Tuning a nanobody against a Psychrobacter OmpA family protein

The target is an OmpA family protein, or possibly one domain of it, from an unclassified Psychrobacter: MIKLNPCCQIRRYYNLGDKPVTITGHTDNVGNPTANLALSNDRAEAVKQYLIGRNIDATRLSTTGKGDADPIASNDNEEGRTRNRRIEFTLEE

The starting binder is a nanobody of 122 residues: QVQLQESGGGLVQAGGSLRLSCAASGNTFNIDIMGWYRQAPGKERELVAGITSSGRRLYADSVKGRFTISRDNAKNTVYLQMNSLKPEDTAVYYCAVEKLSLFPSFNPERYWGQGTQVTVSS

Computed backbone of the complex, before any changes:
């Protein structure tokens, strides 16, 4: 993740050069793994559609979902579950 | 703020039907996912059904074939048609919506309704 200055963040973030970008969705562990995988895919796709609406080239954007398979915090409390419900952006080379 | 108003709960005999509704109001921009969770006494809250703005539907295995989720995007309202109800469906049902935050994170922000009681008597 690269922090950009405020005046340019939306353009730089949305137009990360010409490199492909993968949008990865994640869930907490509430529900079953199959439903969570589908939800994470849908979440990533919603972000892609938003970016396309902001004139990002769709061919640069890929989506994937990890469901609840890749937690970054404890799922035993709401604070951790909130952190696990997230979107990640990865630059492809 | 998003405000959620559930309706349609109540007492019903086993085998009966109920239709839950949840209307989102206030700041409803960027609502993507709407759904229903339930929590029975002494149990953890569980997902029942979800639906995206594009109409993709998800169901817990325990309700598949008996419950149908739908939404009206123009009204920001989600519905849960519950058929063939069983005593084990007794719970408080919570509407939930997720908005995607905007730049820079796009993290989901989940908002909860206050819940509506569904009681299925044998």
């Amino acid at each position: 993740m690269i922090k950009l200055n405020p005046c340019c963040q939306i353009r730089r973030y949305y137009n990360l050069g010409d490199k492909p970008v993968t949008i990865t969705g994640h869930t907490d562990n509430v529900g079953n793994p199959t439903a969570n995988l589908a939800l994470s895919n849908d979440r990533a796709e919603a972000v892609k559609q938003y970016l396309i609406g902001r004139n990002i080239d769709a061919t640069r954007l890929s989506t994937t979902g990890k469901g609840d398979a890749d937690p970054i915090a404890s799922n035993d409390n709401e604070e951790g579950r909130t952190r696990n419900r997230r979107i990640e952006f990865t630059l492809e080379e | 703020q998003v405000q959620l108003q559930e309706s349609g709960g109540g007492l019903v005999q086993a085998g009966g039907s109920l239709r839950l509704s949840c209307a989102a109001s206030g700041n409803t921009f960027n609502i993507d996912i709407m759904g229903w969770y339930r929590q029975a006494p002494g149990k953890e809250r569980e997902l029942v059904a979800g639906i995206t703005s594009s109409g993709r539907r998800l169901y817990a295995d325990s309700v598949k074939g008996r419950f149908t989720i739908s939404r009206d995007n123009a009204k920001n309202t989600v519905y849960l048609q519950m058929n063939s109800l069983k005593p084990e469906d007794t719970a408080v049902y919570y509407c939930a919506v997720e908005k995607l935050s905007l730049f820079p994170s796009f993290n989901p922000e989940r908002y909860w309704g206050q819940g509506t009681q569904v009681t299925v008597s044998s």

The site spans a target helix running through Ala35 to Val47, a nearby stretch from Thr82 into the strand bearing Phe89, and neighbouring loops. Residues are numbered sequentially along each chain, with no antibody numbering scheme. All structures and binding effects here are computed predictions, not experimental findings. Each mutant is built on the working design, the best so far, and compared with it. We begin with a nanobody that has no reliably modelled position on the target.

First, a quick check on P104Q: predicted gain, loss, or wash? A loss. Glutamine replaces a rigid proline in the binder's CDR3 loop, but neither version docks convincingly, so contacts cannot explain the difference. Pro104 stays.

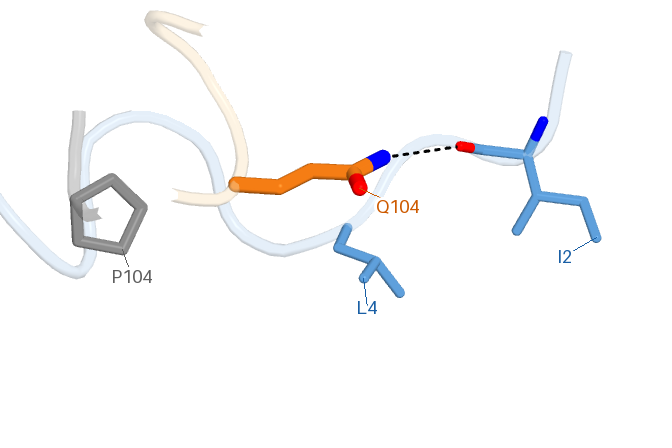
P104Q near target Ile2 and Leu4, with the old binder laid onto the new pose, the old side chain gray, the new one orange and target residues blue. These views use one predicted model apiece and draw its polar contacts as dashes; some don't hold up in repeat predictions, and the text doesn't count them.

Would dropping the L58I and E98D mutant mean missing a better binder? Yes, it is predicted to bind better, and it becomes the working design. A credible pose now appears. In the binder's CDR2, Ile58 lies against target Ala35, Ala38 and Leu39, a nonpolar patch suited to a branched hydrocarbon. In CDR3, Asp98 forms a salt bridge with target Arg43. Since the substitutions arrive together, neither can claim the gain alone.

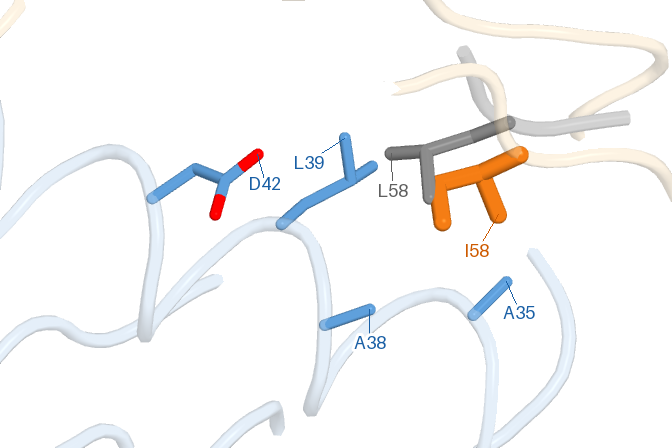
L58I with target Ala35, Ala38, Leu39 and Asp42.

Is I33K with R110G predicted to strengthen or weaken binding? To weaken it greatly. The binder's Ile33, in CDR1, rests on target Leu39. Its Arg110, in CDR3, pairs with target Asp28 and leans on Arg85, despite the like charges of that residue and Arg43. The mutant has no dependable pose. A lysine on a greasy patch and a lost salt bridge are both plausible causes.

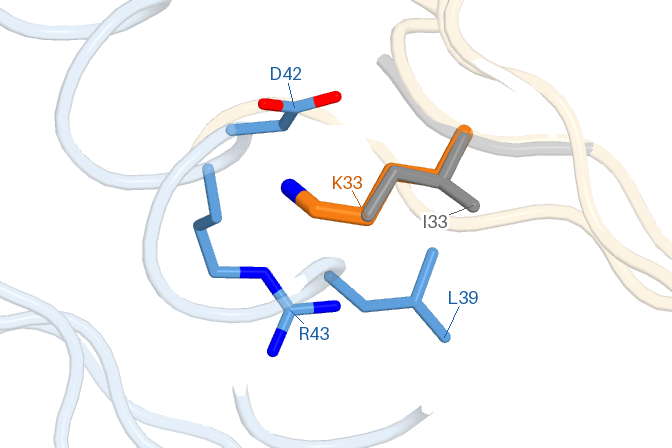
I33K laid onto the earlier design's pose, with target Leu39, Asp42 and Arg43.

Tighter or looser binding after S54M? Much tighter, by prediction. The binder's Ser54, in CDR2, only grazes target Asp42, whereas methionine stretches across Asp42, Glu45 and Ala46. Its long, flexible side chain probably covers helix surface that serine cannot reach. The binder's framework residue Leu47 also meets target Gly31. Met54 joins the working design.

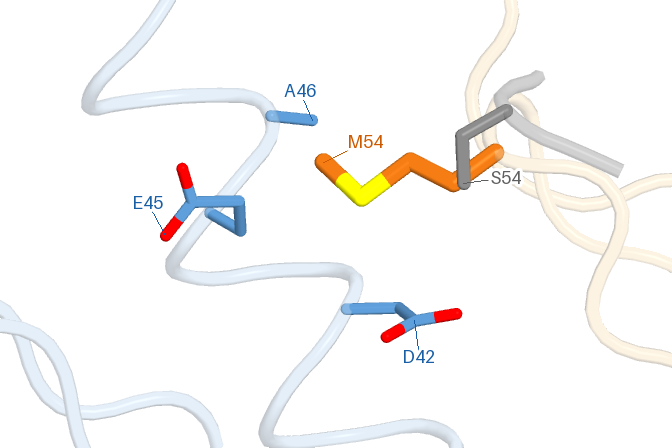
S54M with target Asp42, Glu45 and Ala46.

What happens to predicted binding with F106Y? It is roughly unchanged. The binder's Phe106, in CDR3, sits among target Val47, Tyr50, Leu51 and Phe89. Tyrosine keeps those neighbours and adds Ile10. The ring seems to be what this hydrophobic patch uses, with the hydroxyl offering no clear benefit, so Phe106 remains.

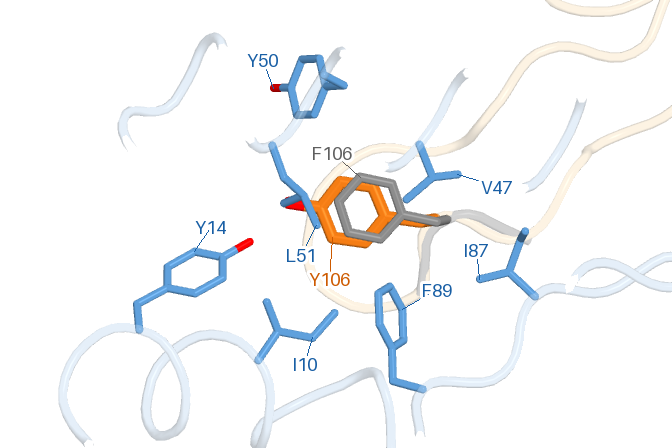
F106Y with target Ile10, Val47, Tyr50, Leu51 and Phe89 among the residues shown.

Is L100T a gain, a loss, or a wash in the model? A large loss. The binder's Leu100 only brushes target Arg43, Ala46 and Val47, yet with threonine the pose becomes uncertain. Such light contact does not explain the result, though leucine may help shape CDR3. It stays.

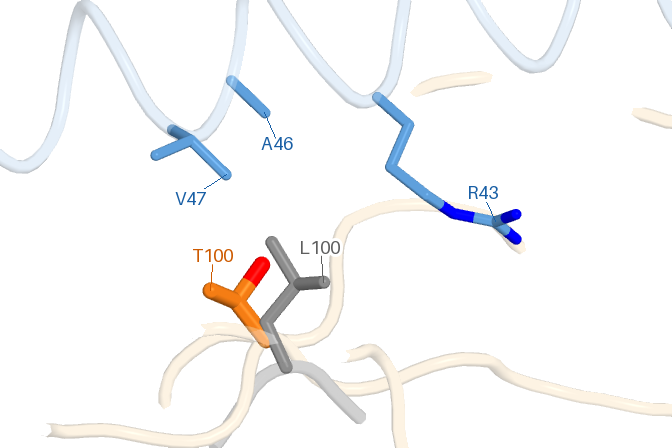
L100T with target Arg43, Ala46 and Val47.

Would skipping S105T with P108F cost us a better binder? No, predicted binding is about the same, and neither is kept. In CDR3, the binder's Ser105 has faint contact with target Pro6 and Phe89, which threonine does not hold. Phe108 retains proline's packing against target Arg43, Arg85 and Arg86, reaches Ile87, and hydrogen bonds through its backbone to Arg85.

The pose shifts, bringing hydrogen bonds from binder Phe106 and Asn107 to the target backbone. But binder Leu47, Pro104 and Phe106 lose touch with target Gly31, Cys7 and Tyr50, respectively, so gains and losses may cancel.

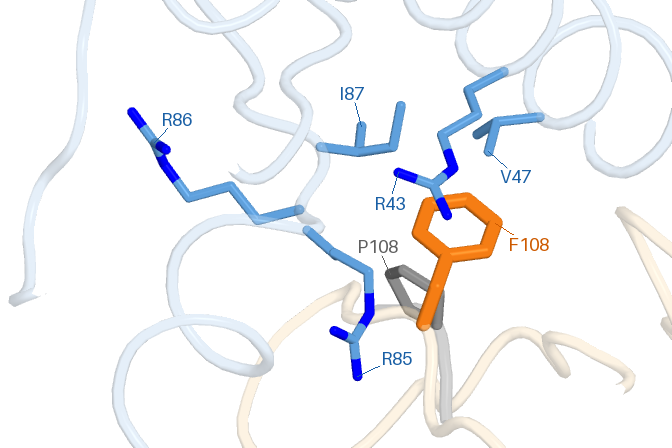
P108F with target Arg43, Val47, Arg85, Arg86 and Ile87.

Should we expect P108D to strengthen or weaken binding? To weaken it sharply. An acid looks like a natural partner for target Arg43, Arg85 and Arg86, but the mutant has no trustworthy pose. The binder's Pro108 packs against those residues, which suggests that this spot needs surface to lean on more than an opposite charge. Aspartate is rejected.

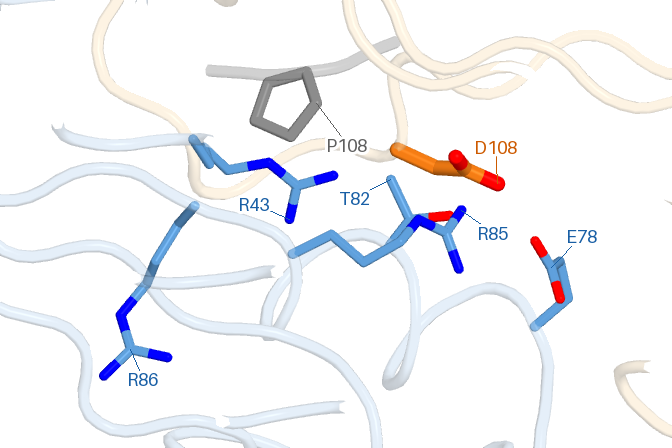
P108D laid onto the earlier design's pose, with target Arg43, Glu78, Thr82, Arg85 and Arg86.

Is modelled binding tighter or looser after P108Y? Tighter, and Tyr108 enters the working design. It keeps proline's contacts with target Arg43, Arg85 and Arg86, adds Ile87, and makes backbone hydrogen bonds with Arg85. Aromatic rings sit well against arginine, and replacing proline frees a backbone NH.

As the pose shifts, binder Phe106 bonds backbone to backbone with target Ile87, and binder Asn107 bonds to the backbone of target Thr82 and Arg83. Binder Tyr37, Leu47 and Ile58 give up contacts with target Val30, Gly31 and Leu39, respectively. Phenylalanine makes the same contacts at 108, but it comes with S105T, so we cannot credit tyrosine's hydroxyl for the difference.

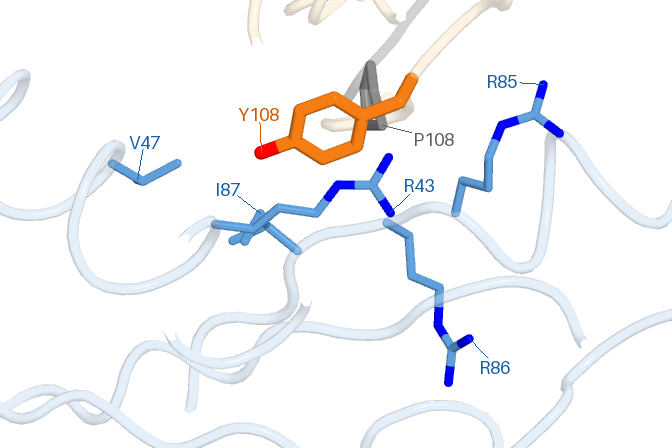
P108Y with target Arg43, Val47, Arg85, Arg86 and Ile87.

What does the model make of D32G with S53F? Binding gets much weaker, and both are discarded. The binder's Asp32, in CDR1, has a salt bridge to target Arg43 that glycine cannot make. In CDR2, Ser53 skims target Ala46, while the larger phenylalanine finds no stable partner. Binder Tyr108 also slips off target Arg86. The missing salt bridge is a likely contributor, but its effect is not isolated.

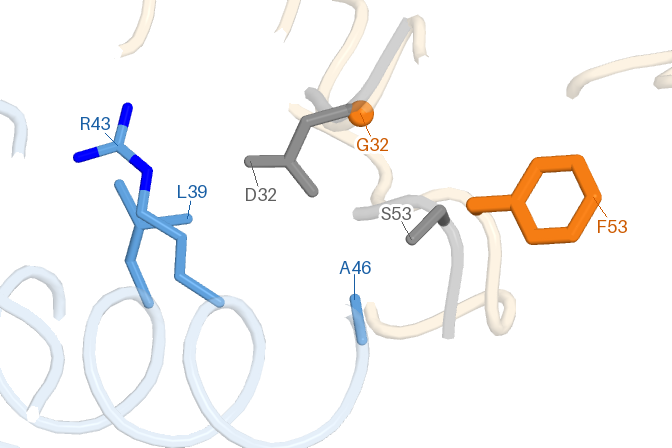
D32G and S53F with target Leu39, Arg43 and Ala46.

A quick check on Y108R: predicted gain, loss, or wash? A heavy loss. The binder's tyrosine nestles against target Arg43, Arg85, Arg86 and Ile87, and with arginine there is no convincing pose. Repulsion may contribute, but aspartate also fares badly here, so the broader inference is that this position prefers an uncharged side chain. Tyr108 stays.

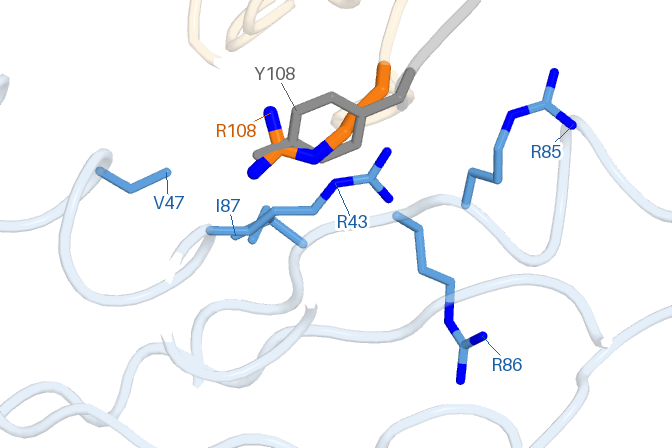
Y108R with target Arg43, Val47, Arg85, Arg86 and Ile87.

Would leaving out E109D mean overlooking a better binder? No, it is expected to bind about the same, and Glu109 is retained. Either acid at this CDR3 position makes only glancing contact with target Thr82 and Arg85, so shortening it probably matters little. Binder Phe106 picks up target Pro6 without a clear benefit.

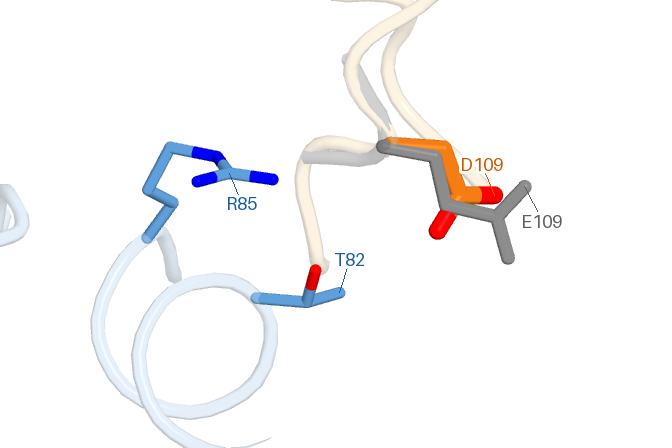
E109D with target Thr82 and Arg85.

Is the D98K mutant predicted to strengthen or weaken binding? To weaken it severely. The binder's Asp98 pairs with target Arg43, and lysine puts a positive charge in its place. The pose is no longer reliable, consistent with an attraction turning into a repulsion. Asp98 stays.

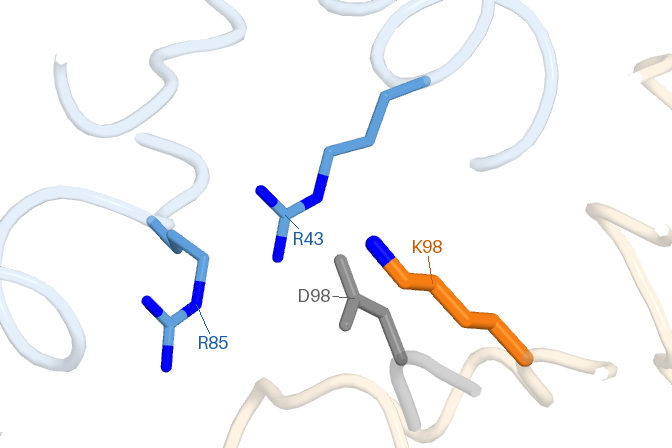
D98K with target Arg43 and Arg85.

Tighter or looser after D32Q with N107Y? Far looser in the model, so neither carries forward. Binder Gln32 trades the salt bridge to target Arg43 for a slight touch on Ala46. Binder Tyr107 lies against target Thr82 and Arg86, without asparagine's hydrogen bonds to the backbone of Thr82, Arg83 and Arg85.

The pose moves too. Binder Ile33, Tyr37 and Ile58 gain contacts, but in CDR2, Thr52 and Met54 lose their hold on target Asp42, and Arg56 leaves target Ala38. Again a large predicted drop accompanies the removal of Asp32, and again another substitution may share the blame.

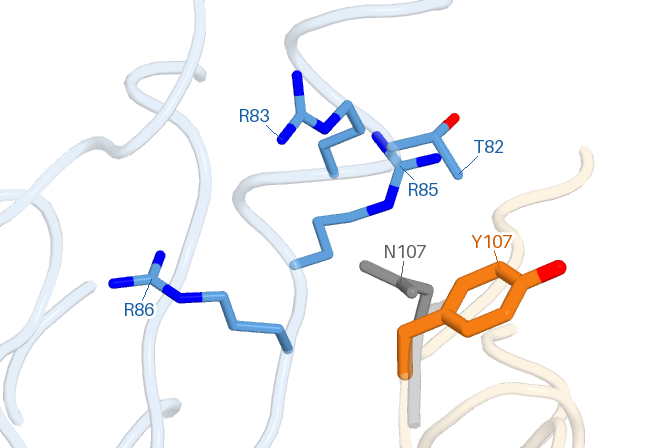
N107Y with target Thr82, Arg83, Arg85 and Arg86.

What happens to predicted binding if we go with I33Y and E109Y? It improves, and both join the working design. Binder Tyr33 rests on target Leu39 as isoleucine does, while Tyr109 turns glutamate's passing contact with target Thr82 and Arg85 into firmer packing on Thr82. Binder Thr52 also reaches target Leu39, though binder Arg110 stops leaning on target Arg85. The broad rings may cover these surfaces better, but their separate contributions are unknown.

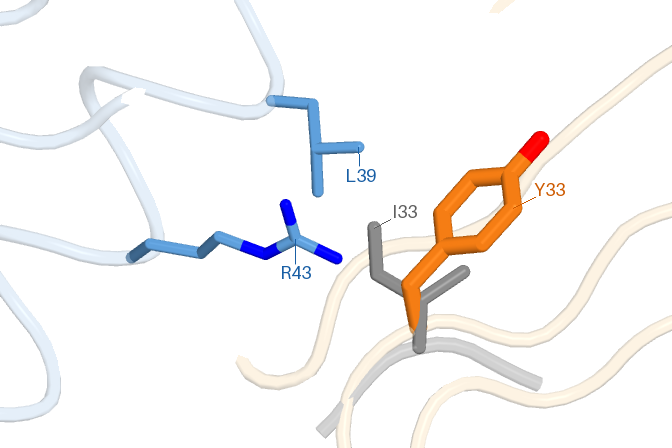
I33Y with target Leu39 and Arg43.

Does I58F come out as a predicted gain, loss, or wash? A wash. The binder's Ile58 contacts target Ala35 and Ala38, while phenylalanine contacts Ala35 and Leu39, and binder Leu47 regains target Gly31. This looks like an even exchange on a patch that accepts different hydrophobic shapes. Ile58 remains.

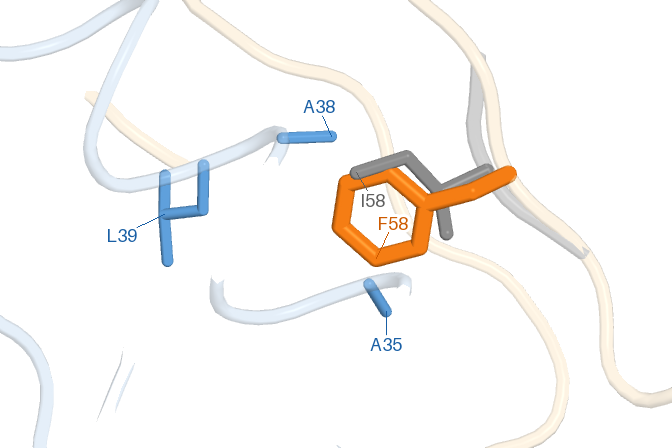
I58F with target Ala35, Ala38 and Leu39.

Would passing over N107E with Y109S lose us a better binder? No, computed binding is much the same, and the working design stands. Binder Glu107 gives up asparagine's hydrogen bonds and only skirts target Thr82, Arg83, Arg85 and Arg86. Binder Ser109 leaves target Thr82 and grazes Arg85, while binder Leu102 gains target Tyr50. Apparently the lost contacts are dispensable or compensated for.

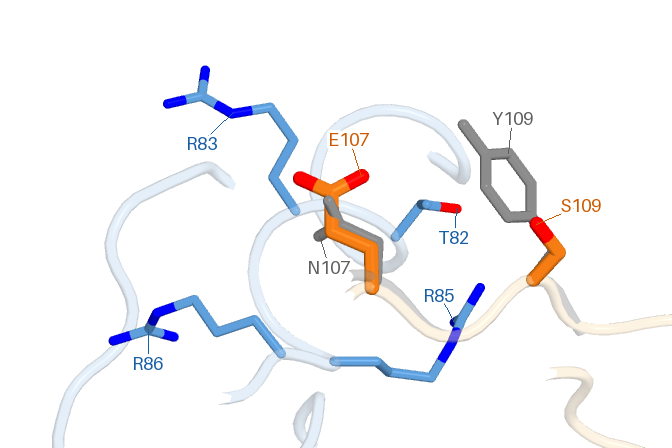
N107E and Y109S with target Thr82, Arg83, Arg85 and Arg86.

Is N107V expected to strengthen or weaken binding? Neither; it stays about level, and Asn107 is kept. The binder's valine packs against target Thr82 in place of asparagine's hydrogen bonds to the target backbone. This single substitution suggests those bonds are replaceable, perhaps because polar groups here can bond to water about as well.

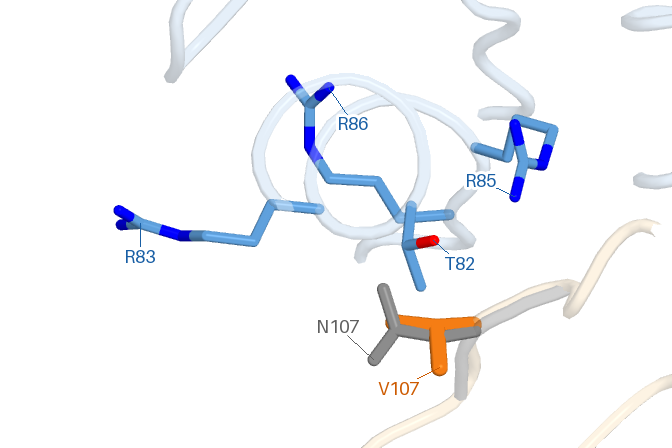
N107V with target Thr82, Arg83, Arg85 and Arg86.

Tighter or looser predicted binding after N30G with Y108S? Much looser, and both are rejected. Binder position 30, in CDR1, has no lasting target contact in either form. Binder Ser108 keeps the backbone hydrogen bonds with target Arg85 and adds a bond to Arg43, but loses the ring's packing. Elsewhere, binder Leu47 and Leu102 gain contacts, and binder Arg110 is no longer close to target Arg43. The missing ring is the likelier cause, although glycine could also loosen CDR1.

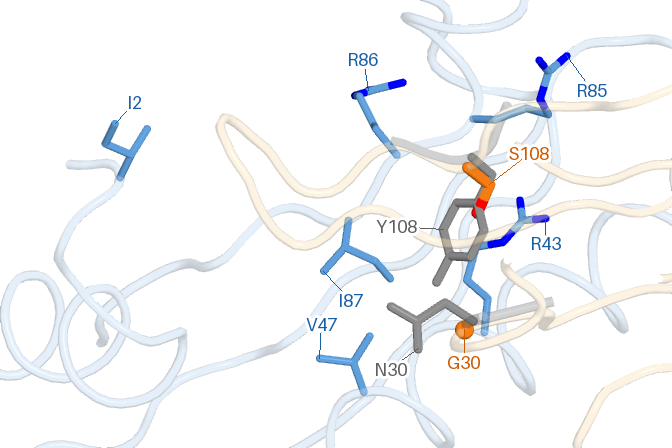
Y108S and N30G with target Ile2, Arg43, Val47, Arg85, Arg86 and Ile87.

The best design overall carries I33Y, S54M, L58I, E98D, P108Y and E109Y. It is predicted to bind far better than the start, with a confidently modelled interface: QVQLQESGGGLVQAGGSLRLSCAASGNTFNIDYMGWYRQAPGKERELVAGITSMGRRIYADSVKGRFTISRDNAKNTVYLQMNSLKPEDTAVYYCAVDKLSLFPSFNYYRYWGQGTQVTVSS

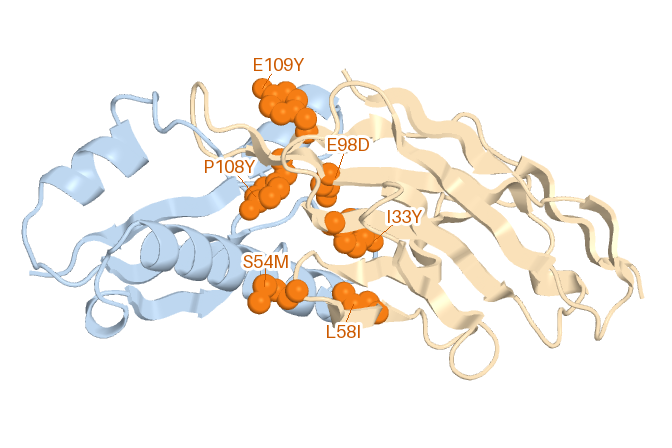
The whole final complex, with the target pale blue, the binder pale orange and side chains that differ from the start as orange spheres.

So what does this target want? The predictions favor acids facing its Arg43, supplied by binder Asp32 and Asp98, with the more direct evidence at 98. Along the same helix they favor nonpolar coverage: binder Met54 over target Asp42 and Ala46, Tyr33 on target Leu39, and isoleucine or phenylalanine at binder position 58 near target Ala35. Binder Thr52 and Arg56 add a hydrogen bond and a salt bridge to target Asp42, though neither is varied here.

In CDR3, the predictions favor an aromatic ring at 106 against the hydrophobic patch around target Phe89, and tyrosine at 108 against the target's arginines, with both backbones bonded to the target chain. Binder Leu100 is worth keeping despite its light contact, while positions 107 and 109 look more forgiving.

The clearest things to avoid, by these predictions, are a positive charge at binder position 98, either charge at 108, and threonine at 100. Removing the acid at 32, putting lysine at 33, losing Arg110 and shrinking 108 to serine also look risky, though each is seen only alongside another substitution.